The starting design is an antibody Fv against a bacterial DUF302 domain-containing protein.

Target: MAGVKQAEGIVTRSSRYGFTETLDRLESALQRRQLEIFARFDHSGAAHRVGLTMPDTQVVVFGSPKAGTPLMLASPSVALELPLRILVADEDGHAVVTYLSPASLADRFGVPGDLVKNIAGIDKIVDDVVA

Starting design: VH: EVQLVESGGGLIQPGGSLRLSCAASGLTVRDNGMSWVRQAPGKGLEWVSVIITKNVILYADSVKGRFTISRDNSKNTLYLQMNSLRAEDTAVYYCARYFGDDHSWGQGTLVTVSS VL: DIQMTQSPSSLSASVGDRVTITCQASQDIDDNVNWYQQKPGKAPKLLIYDATKLHTGVPSRFSGSGSGTDFTFTISSLQPEDIATYYCQQDLLYPYTFGQGTRLEIK

In silico complex, binder last:
Amino acid sequence: MAGVKQAEGIVTRSSRYGFTETLDRLESALQRRQLEIFARFDHSGAAHRVGLTMPDTQVVVFGSPKAGTPLMLASPSVALELPLRILVADEDGHAVVTYLSPASLADRFGVPGDLVKNIAGIDKIVDDVVA
Amino acid sequence: EVQLVESGGGLIQPGGSLRLSCAASGLTVRDNGMSWVRQAPGKGLEWVSVIITKNVILYADSVKGRFTISRDNSKNTLYLQMNSLRAEDTAVYYCARYFGDDHSWGQGTLVTVSS
Amino acid sequence: DIQMTQSPSSLSASVGDRVTITCQASQDIDDNVNWYQQKPGKAPKLLIYDATKLHTGVPSRFSGSGSGTDFTFTISSLQPEDIATYYCQQDLLYPYTFGQGTRLEIK
């Protein structure tokens, strides 16, 4: 259905798995890469706590200081968009995974090309998660 | 064509200092992340340091506080200032560029640290 | 730091043999592995990048495979000029670490 604008640089992928299994796969993929989960925002749970209903929706905030610190040293304003985040949401019984493109983030904040590799792994993480 | 030429190696006593140079042609040192990599005689390769920007400089733990990487953009030259040298710093030191499929290495310069 | 464990440390084979060298990373590094050849007295030479991609001008008898933590370098038919030490290296995160090397000899 046309009429919903997507923010520039947003990548959306359909998962072969349901919401809970997609989140479990995400945690495993992050753990294998020794990436730390800094926060989880359980939006659908928060909605329920105030008497509202929405599809299952969670944002996972993750990274490592070893990967992110050089980028912030090169371009301090990129700290606004680090650590990276992945959105997992239910859509009619399957999960949809959404994240900000590392290439788009790097272009926007002037991150040197040599450092983009530090955050480009999110593409491979999502590939693993949704397969 | 990229060429990296190291110089400044030699024999030095422990505790001494030495500055290595890497003259570059075919690439601009300012615009590229540049590394030093060393190899002790008969041993494997060990990354030493990289300079990516004036604010992004990284060192191996074994050399932190003793070695300083820098560059002179007007001479298109990378430097490694080595202070408080130890016997375990004895190695051939290579200047290298790591980017995509374009990897460039110099010929190396030998640093020998012995009493 | 990411550790690269390379195996074997030395290898002896005949001309024409298939040669396999392996590398294991201490964490998932996707395809961020390079393979180098180093002949005595020379700088290392890049053969394979991104785990599987052949660098320009490198003979097709050289190949790489793997993803994640386990990586393999293969020479399909060993030639006399392939006497060298071979290194894997991860280039995901600094410090960019190397395997300890595999010294290849020809019988």

Residues are numbered sequentially along each chain, not by an antibody scheme. Structures and outcomes alike are computed, not measured, with each effect coming from a comparison of predicted interfaces.

The Fv sits on a mostly helical surface. Heavy-chain G33, I52, R97 and F99 surround target D114, while heavy-chain V56 rests against target P70, L73, A74 and L115. The light chain meets basic target residues with aspartates, pairing D1 with K66, D28 with R32 and R33, D30 with R33, D31 with K124, and D91 with K117. Each mutant is compared with the reference, the best design so far.

## Mutant 1

Heavy-chain Y98F + light-chain Y94M ranks about level with the starting design, which remains the reference. Heavy-chain Y98, in CDR-H3, only grazes target D114, and phenylalanine makes no lasting contact. In CDR-L3, methionine brushes target K66 much as tyrosine does. Neither tyrosine appears to contribute much.

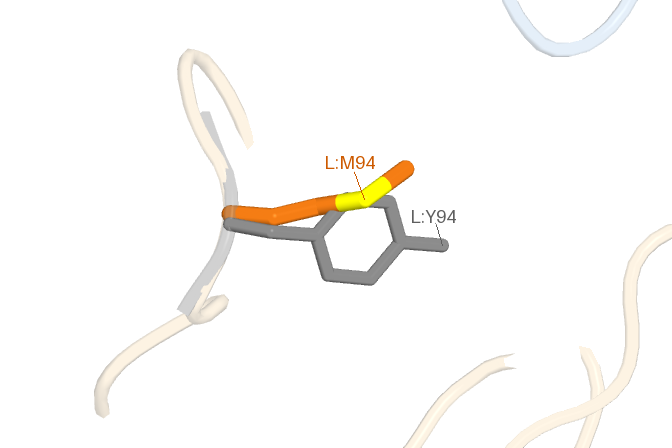
Light-chain Y94M, with no target residue near enough to draw; close-ups show old side chains in gray, new ones in orange and target residues in blue. Throughout, dashed lines are the polar contacts of just the one model drawn; the text follows the consensus of the predictions, so the two can differ.

## Mutant 2

Heavy-chain T53Y + N55D is predicted to destabilize the complex severely and is dropped. In CDR-H2, tyrosine turns a faint contact with target P112 into real packing, while aspartate loses a marginal one with target L73. Heavy-chain R97 also loses its salt bridge to target D114, and heavy-chain V56 leaves target L115. These losses may outweigh the new packing.

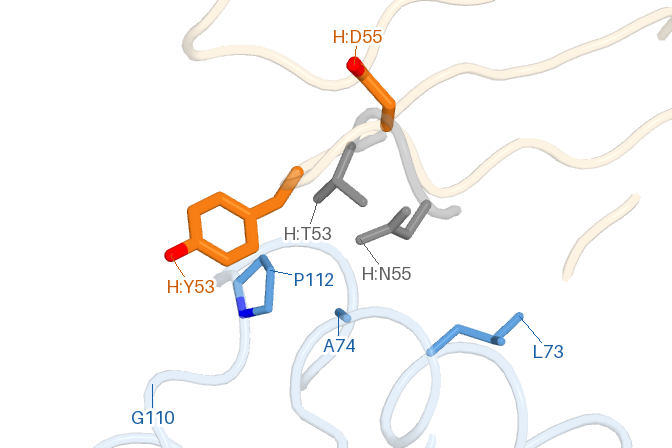
Heavy-chain T53Y + N55D with target L73, A74, G110 and P112.

## Mutant 3

Heavy-chain R97Y + light-chain D30K underperforms badly in silico and is discarded. The mutant cannot be placed reliably, so its contacts are unknown. Tyrosine cannot reproduce the CDR-H3 salt bridge to target D114, and lysine puts a positive charge where CDR-L1 meets target R33 and K124. Either could explain the result.

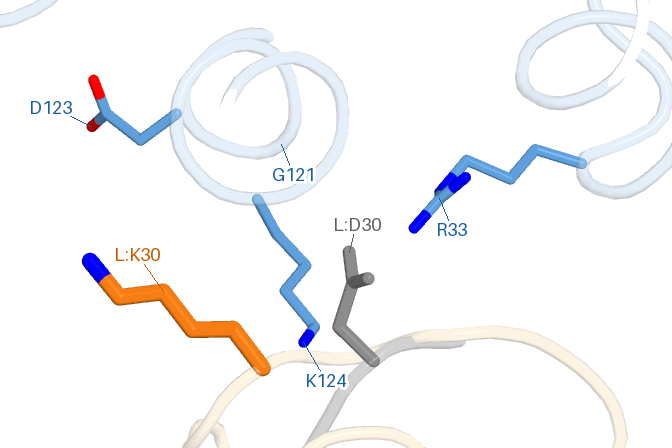
Light-chain D30K with target R33, G121, D123 and K124.

## Mutant 4

Heavy-chain G33K + light-chain L92Q ranks far worse, leaving the reference as it is. No dependable binding mode emerges. In the reference, the backbone of heavy-chain G33 in CDR-H1 hydrogen-bonds to target D114, an approach that may leave little room for lysine despite its complementary charge. Light-chain L92 only skims target K117 and N118, and the effect of replacing it cannot be separated.

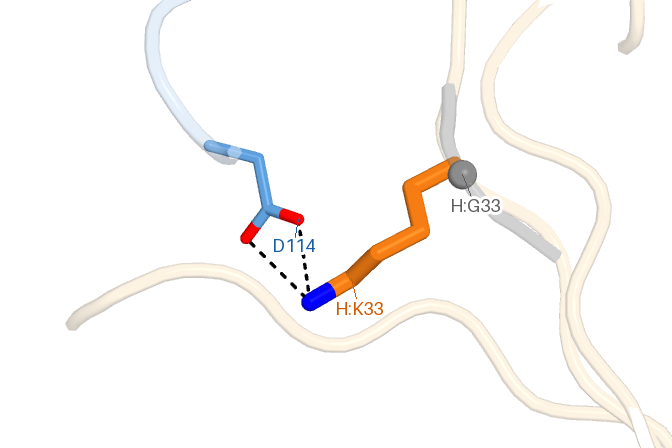
Heavy-chain G33K with target D114.

## Mutant 5

Light-chain Y94R is predicted to bind worse and is not kept. Tyrosine lies at the edge of target K66, while arginine grazes both K66 and D114 without bonding to either. Light-chain L93 gains contact with target N118, but heavy-chain V56 loses target L115. In this setting, the new charge seems to lack a firm partner.

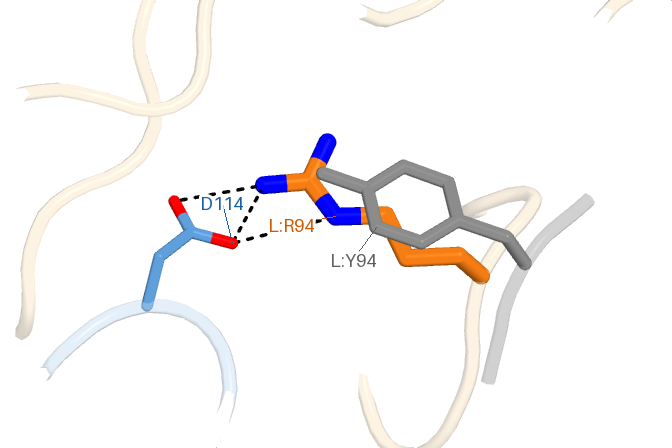
Light-chain Y94R with target D114.

## Mutant 6

Heavy-chain I52Y + N55I ranks much worse and is set aside. Its placement on the target is uncertain. In the reference, heavy-chain I52 fits against target D114 and L115, while heavy-chain N55 hardly reaches target L73. A bulky ring could disturb that fit, and isoleucine could strain the CDR-H2 turn, where asparagine is often favorable.

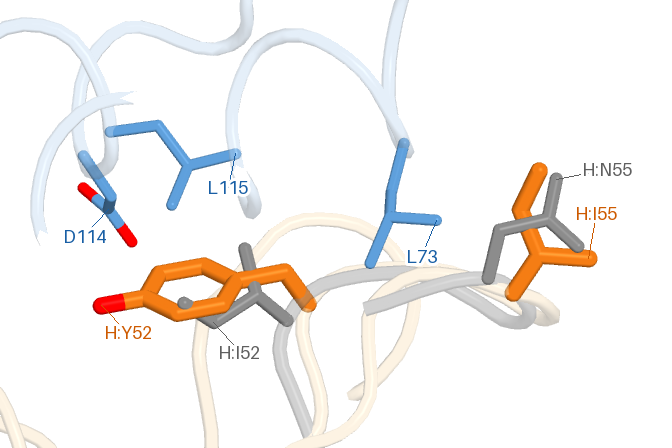
Heavy-chain I52Y + N55I with target L73, D114 and L115.

## Mutant 7

Heavy-chain T53K + Y98L outperforms the reference in silico and replaces it. Lysine lies against target P112, which threonine only grazes, and leucine gives up a slight contact with target D114. Neighboring heavy-chain K54 now meets target A74 and P112 and hydrogen-bonds to the backbone of target G110, although heavy-chain V56 loses target L115.

Tyrosine also reaches target P112 in mutant 2, so that contact alone is evidently not enough. Recruiting heavy-chain K54 may matter more, but neither change is tested alone.

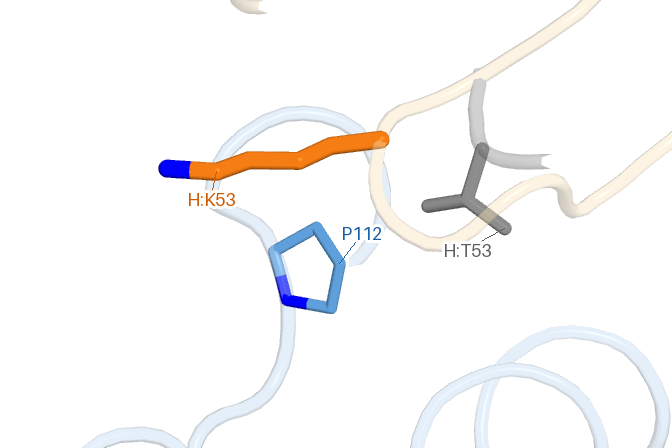
Heavy-chain T53K with target P112.

## Mutant 8

Heavy-chain V56T + light-chain D30R is predicted to bind far worse and goes no further. The modelled arrangement is too uncertain to read. Threonine brings a hydroxyl to the position facing nonpolar target P70, L73 and A74. Arginine replaces the acidic partner of target R33, close to target K124. As in mutant 3, charge repulsion is plausible, though a second change again clouds the cause.

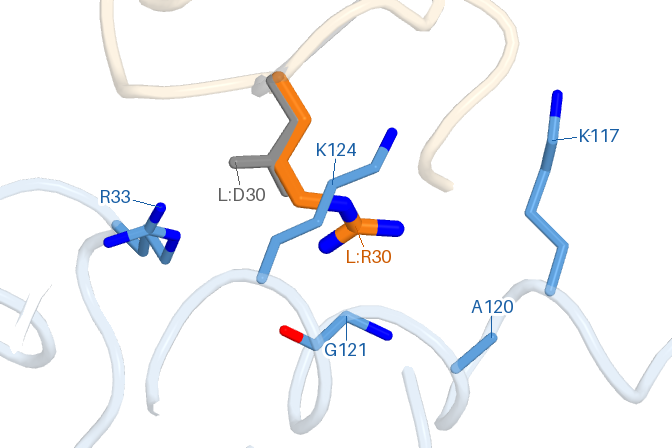
Light-chain D30R, overlaid on the earlier design's pose, with target R33, K117, A120, G121 and K124.

## Mutant 9

Heavy-chain G100E is predicted to stabilize the complex and is carried forward. Neither glycine nor glutamate at this CDR-H3 position keeps contact with the target, though heavy-chain V56 regains target L115. The benefit belongs to this change but looks indirect, perhaps arising from loop shape or overall charge.

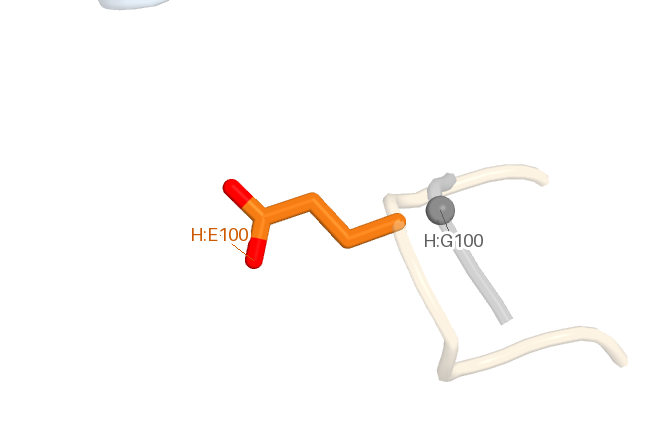
Heavy-chain G100E, with no target residue close enough to draw.

## Mutant 10

Light-chain D28L + D50E ranks worse, so the reference stands. Leucine still lies against target R32 and R33, but both salt bridges disappear, as does the backbone hydrogen bond to R32. Light-chain Q27 also loses its hydrogen bond to the target R33 backbone. In CDR-L2, glutamate gives up a faint contact with target K117. Removing an acid from near target D128 apparently does not repay these losses.

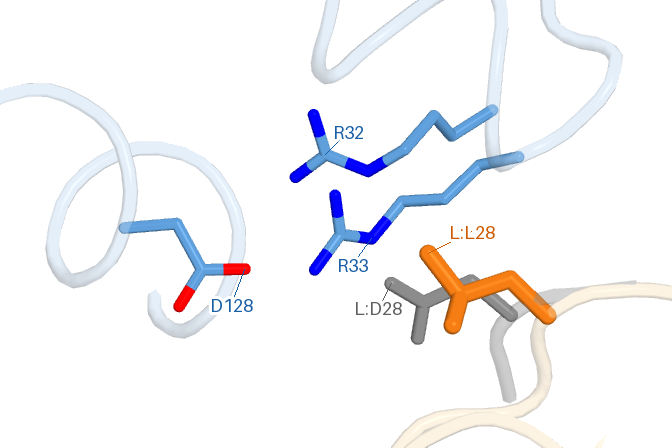
Light-chain D28L with target R32, R33 and D128.

## Mutant 11

Heavy-chain N32Y + G33S underperforms by a wide margin in silico and is rejected. Tyrosine loses asparagine's slight contact with target D114, while serine hydrogen-bonds to D114 in place of the glycine backbone. Nearby, heavy-chain I52, K54 and V56 lose contact with target D114, P112 and P70, respectively. Added bulk in CDR-H1 may displace CDR-H2.

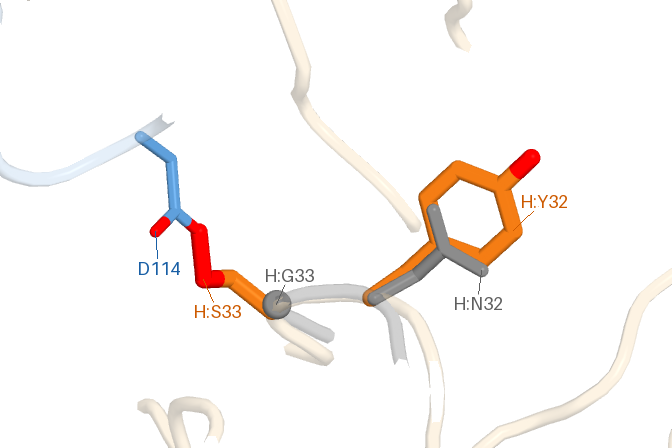
Heavy-chain N32Y + G33S with target D114.

## Mutant 12

Heavy-chain G33S + I52Y is predicted to destabilize the complex and is not adopted. Serine touches target D114 without glycine's backbone hydrogen bond. Tyrosine keeps target D114 and L115 but loses P112, which isoleucine reaches in this reference.

Heavy-chain K53 gains packing and a backbone hydrogen bond with target D114. However, the heavy-chain R97 salt bridge breaks, and heavy-chain V56 and F99 lose target L115 and G113, respectively. The larger side chains seem to rearrange a snug site.

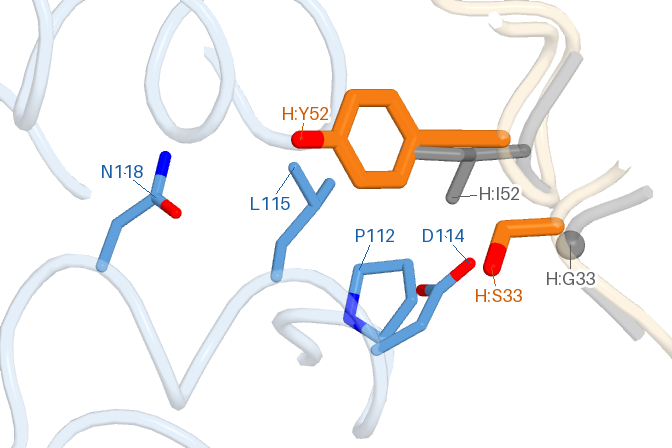
Heavy-chain G33S + I52Y with target P112, D114, L115 and N118.

## Mutant 13

Light-chain L92T + Y94R ranks better and becomes the reference. Threonine, like leucine, only skims target K117 and N118. Arginine hydrogen-bonds to the backbone of target D114, which tyrosine merely brushes. Light-chain D50 also gains a salt bridge to target K117, and light-chain L93 settles against target K66.

The same arginine ranks worse in mutant 5, so its value appears to depend on context. The smaller threonine, the intervening heavy-chain changes or both may let it find a partner.

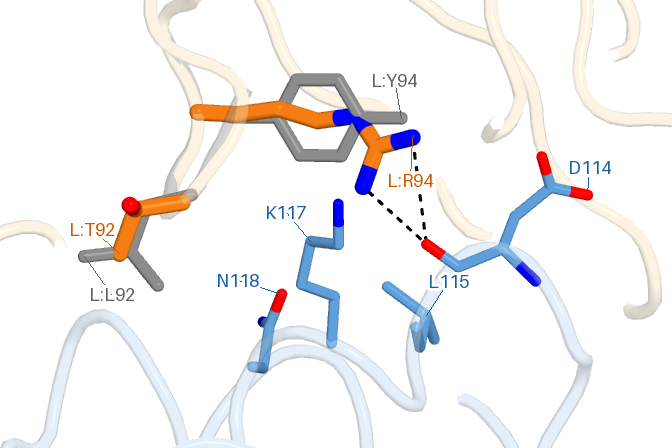
Light-chain L92T + Y94R with target D114, L115, K117 and N118.

## Mutant 14

Light-chain D28W + L93S is predicted to bind worse and is not retained. Tryptophan touches target R32 and R33 but, like leucine in mutant 10, forfeits the salt bridges and backbone hydrogen bond. Serine gives up packing against target K66 and A67, keeping only a faint touch on K66.

Light-chain R94 gains a backbone hydrogen bond with target K66, but light-chain Q27 loses its bond to target R33, and heavy-chain L58 leaves target P70. Bulk again seems a poor substitute for charge pairing.

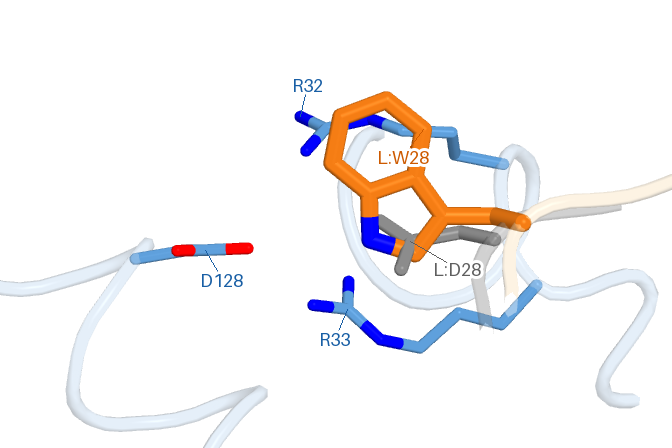
Light-chain D28W with target R32, R33 and D128.

## The final design and what the target favors

Mutant 13 is the best design overall, carrying heavy-chain T53K + Y98L + G100E and light-chain L92T + Y94R. It ranks far better than the start and has a confidently predicted interface.

Final design: VH: EVQLVESGGGLIQPGGSLRLSCAASGLTVRDNGMSWVRQAPGKGLEWVSVIIKKNVILYADSVKGRFTISRDNSKNTLYLQMNSLRAEDTAVYYCARLFEDDHSWGQGTLVTVSS VL: DIQMTQSPSSLSASVGDRVTITCQASQDIDDNVNWYQQKPGKAPKLLIYDATKLHTGVPSRFSGSGSGTDFTFTISSLQPEDIATYYCQQDTLRPYTFGQGTRLEIK

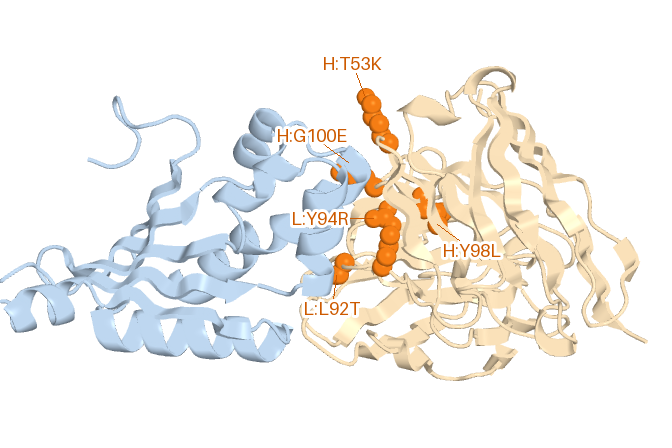
The final complex, with the target in pale blue, the binder in pale orange and side chains that differ from the start as orange spheres.

The predictions favor a close fit around target D114, with glycine at heavy-chain 33, isoleucine at 52, arginine at 97 and phenylalanine at 99. The adjoining nonpolar target patch of P70, L73, A74 and L115 suits an aliphatic side chain such as heavy-chain V56. Lysines at heavy-chain 53 and 54 extend coverage over target P112, and glutamate at heavy-chain 100 appears to help indirectly.

On the light chain, they favor aspartates at 1, 28, 30, 31, 50 and 91, facing target R32, R33, K66, K117 and K124. Light-chain L93 supplies nonpolar packing, while R94 is favored only in the final combination.

Most changes come in pairs, so individual blame is tentative. Still, the predictions argue against enlarging heavy-chain 33 or 52, losing the heavy-chain R97 salt bridge, making light-chain 28 hydrophobic, or placing a positive charge at light-chain 30.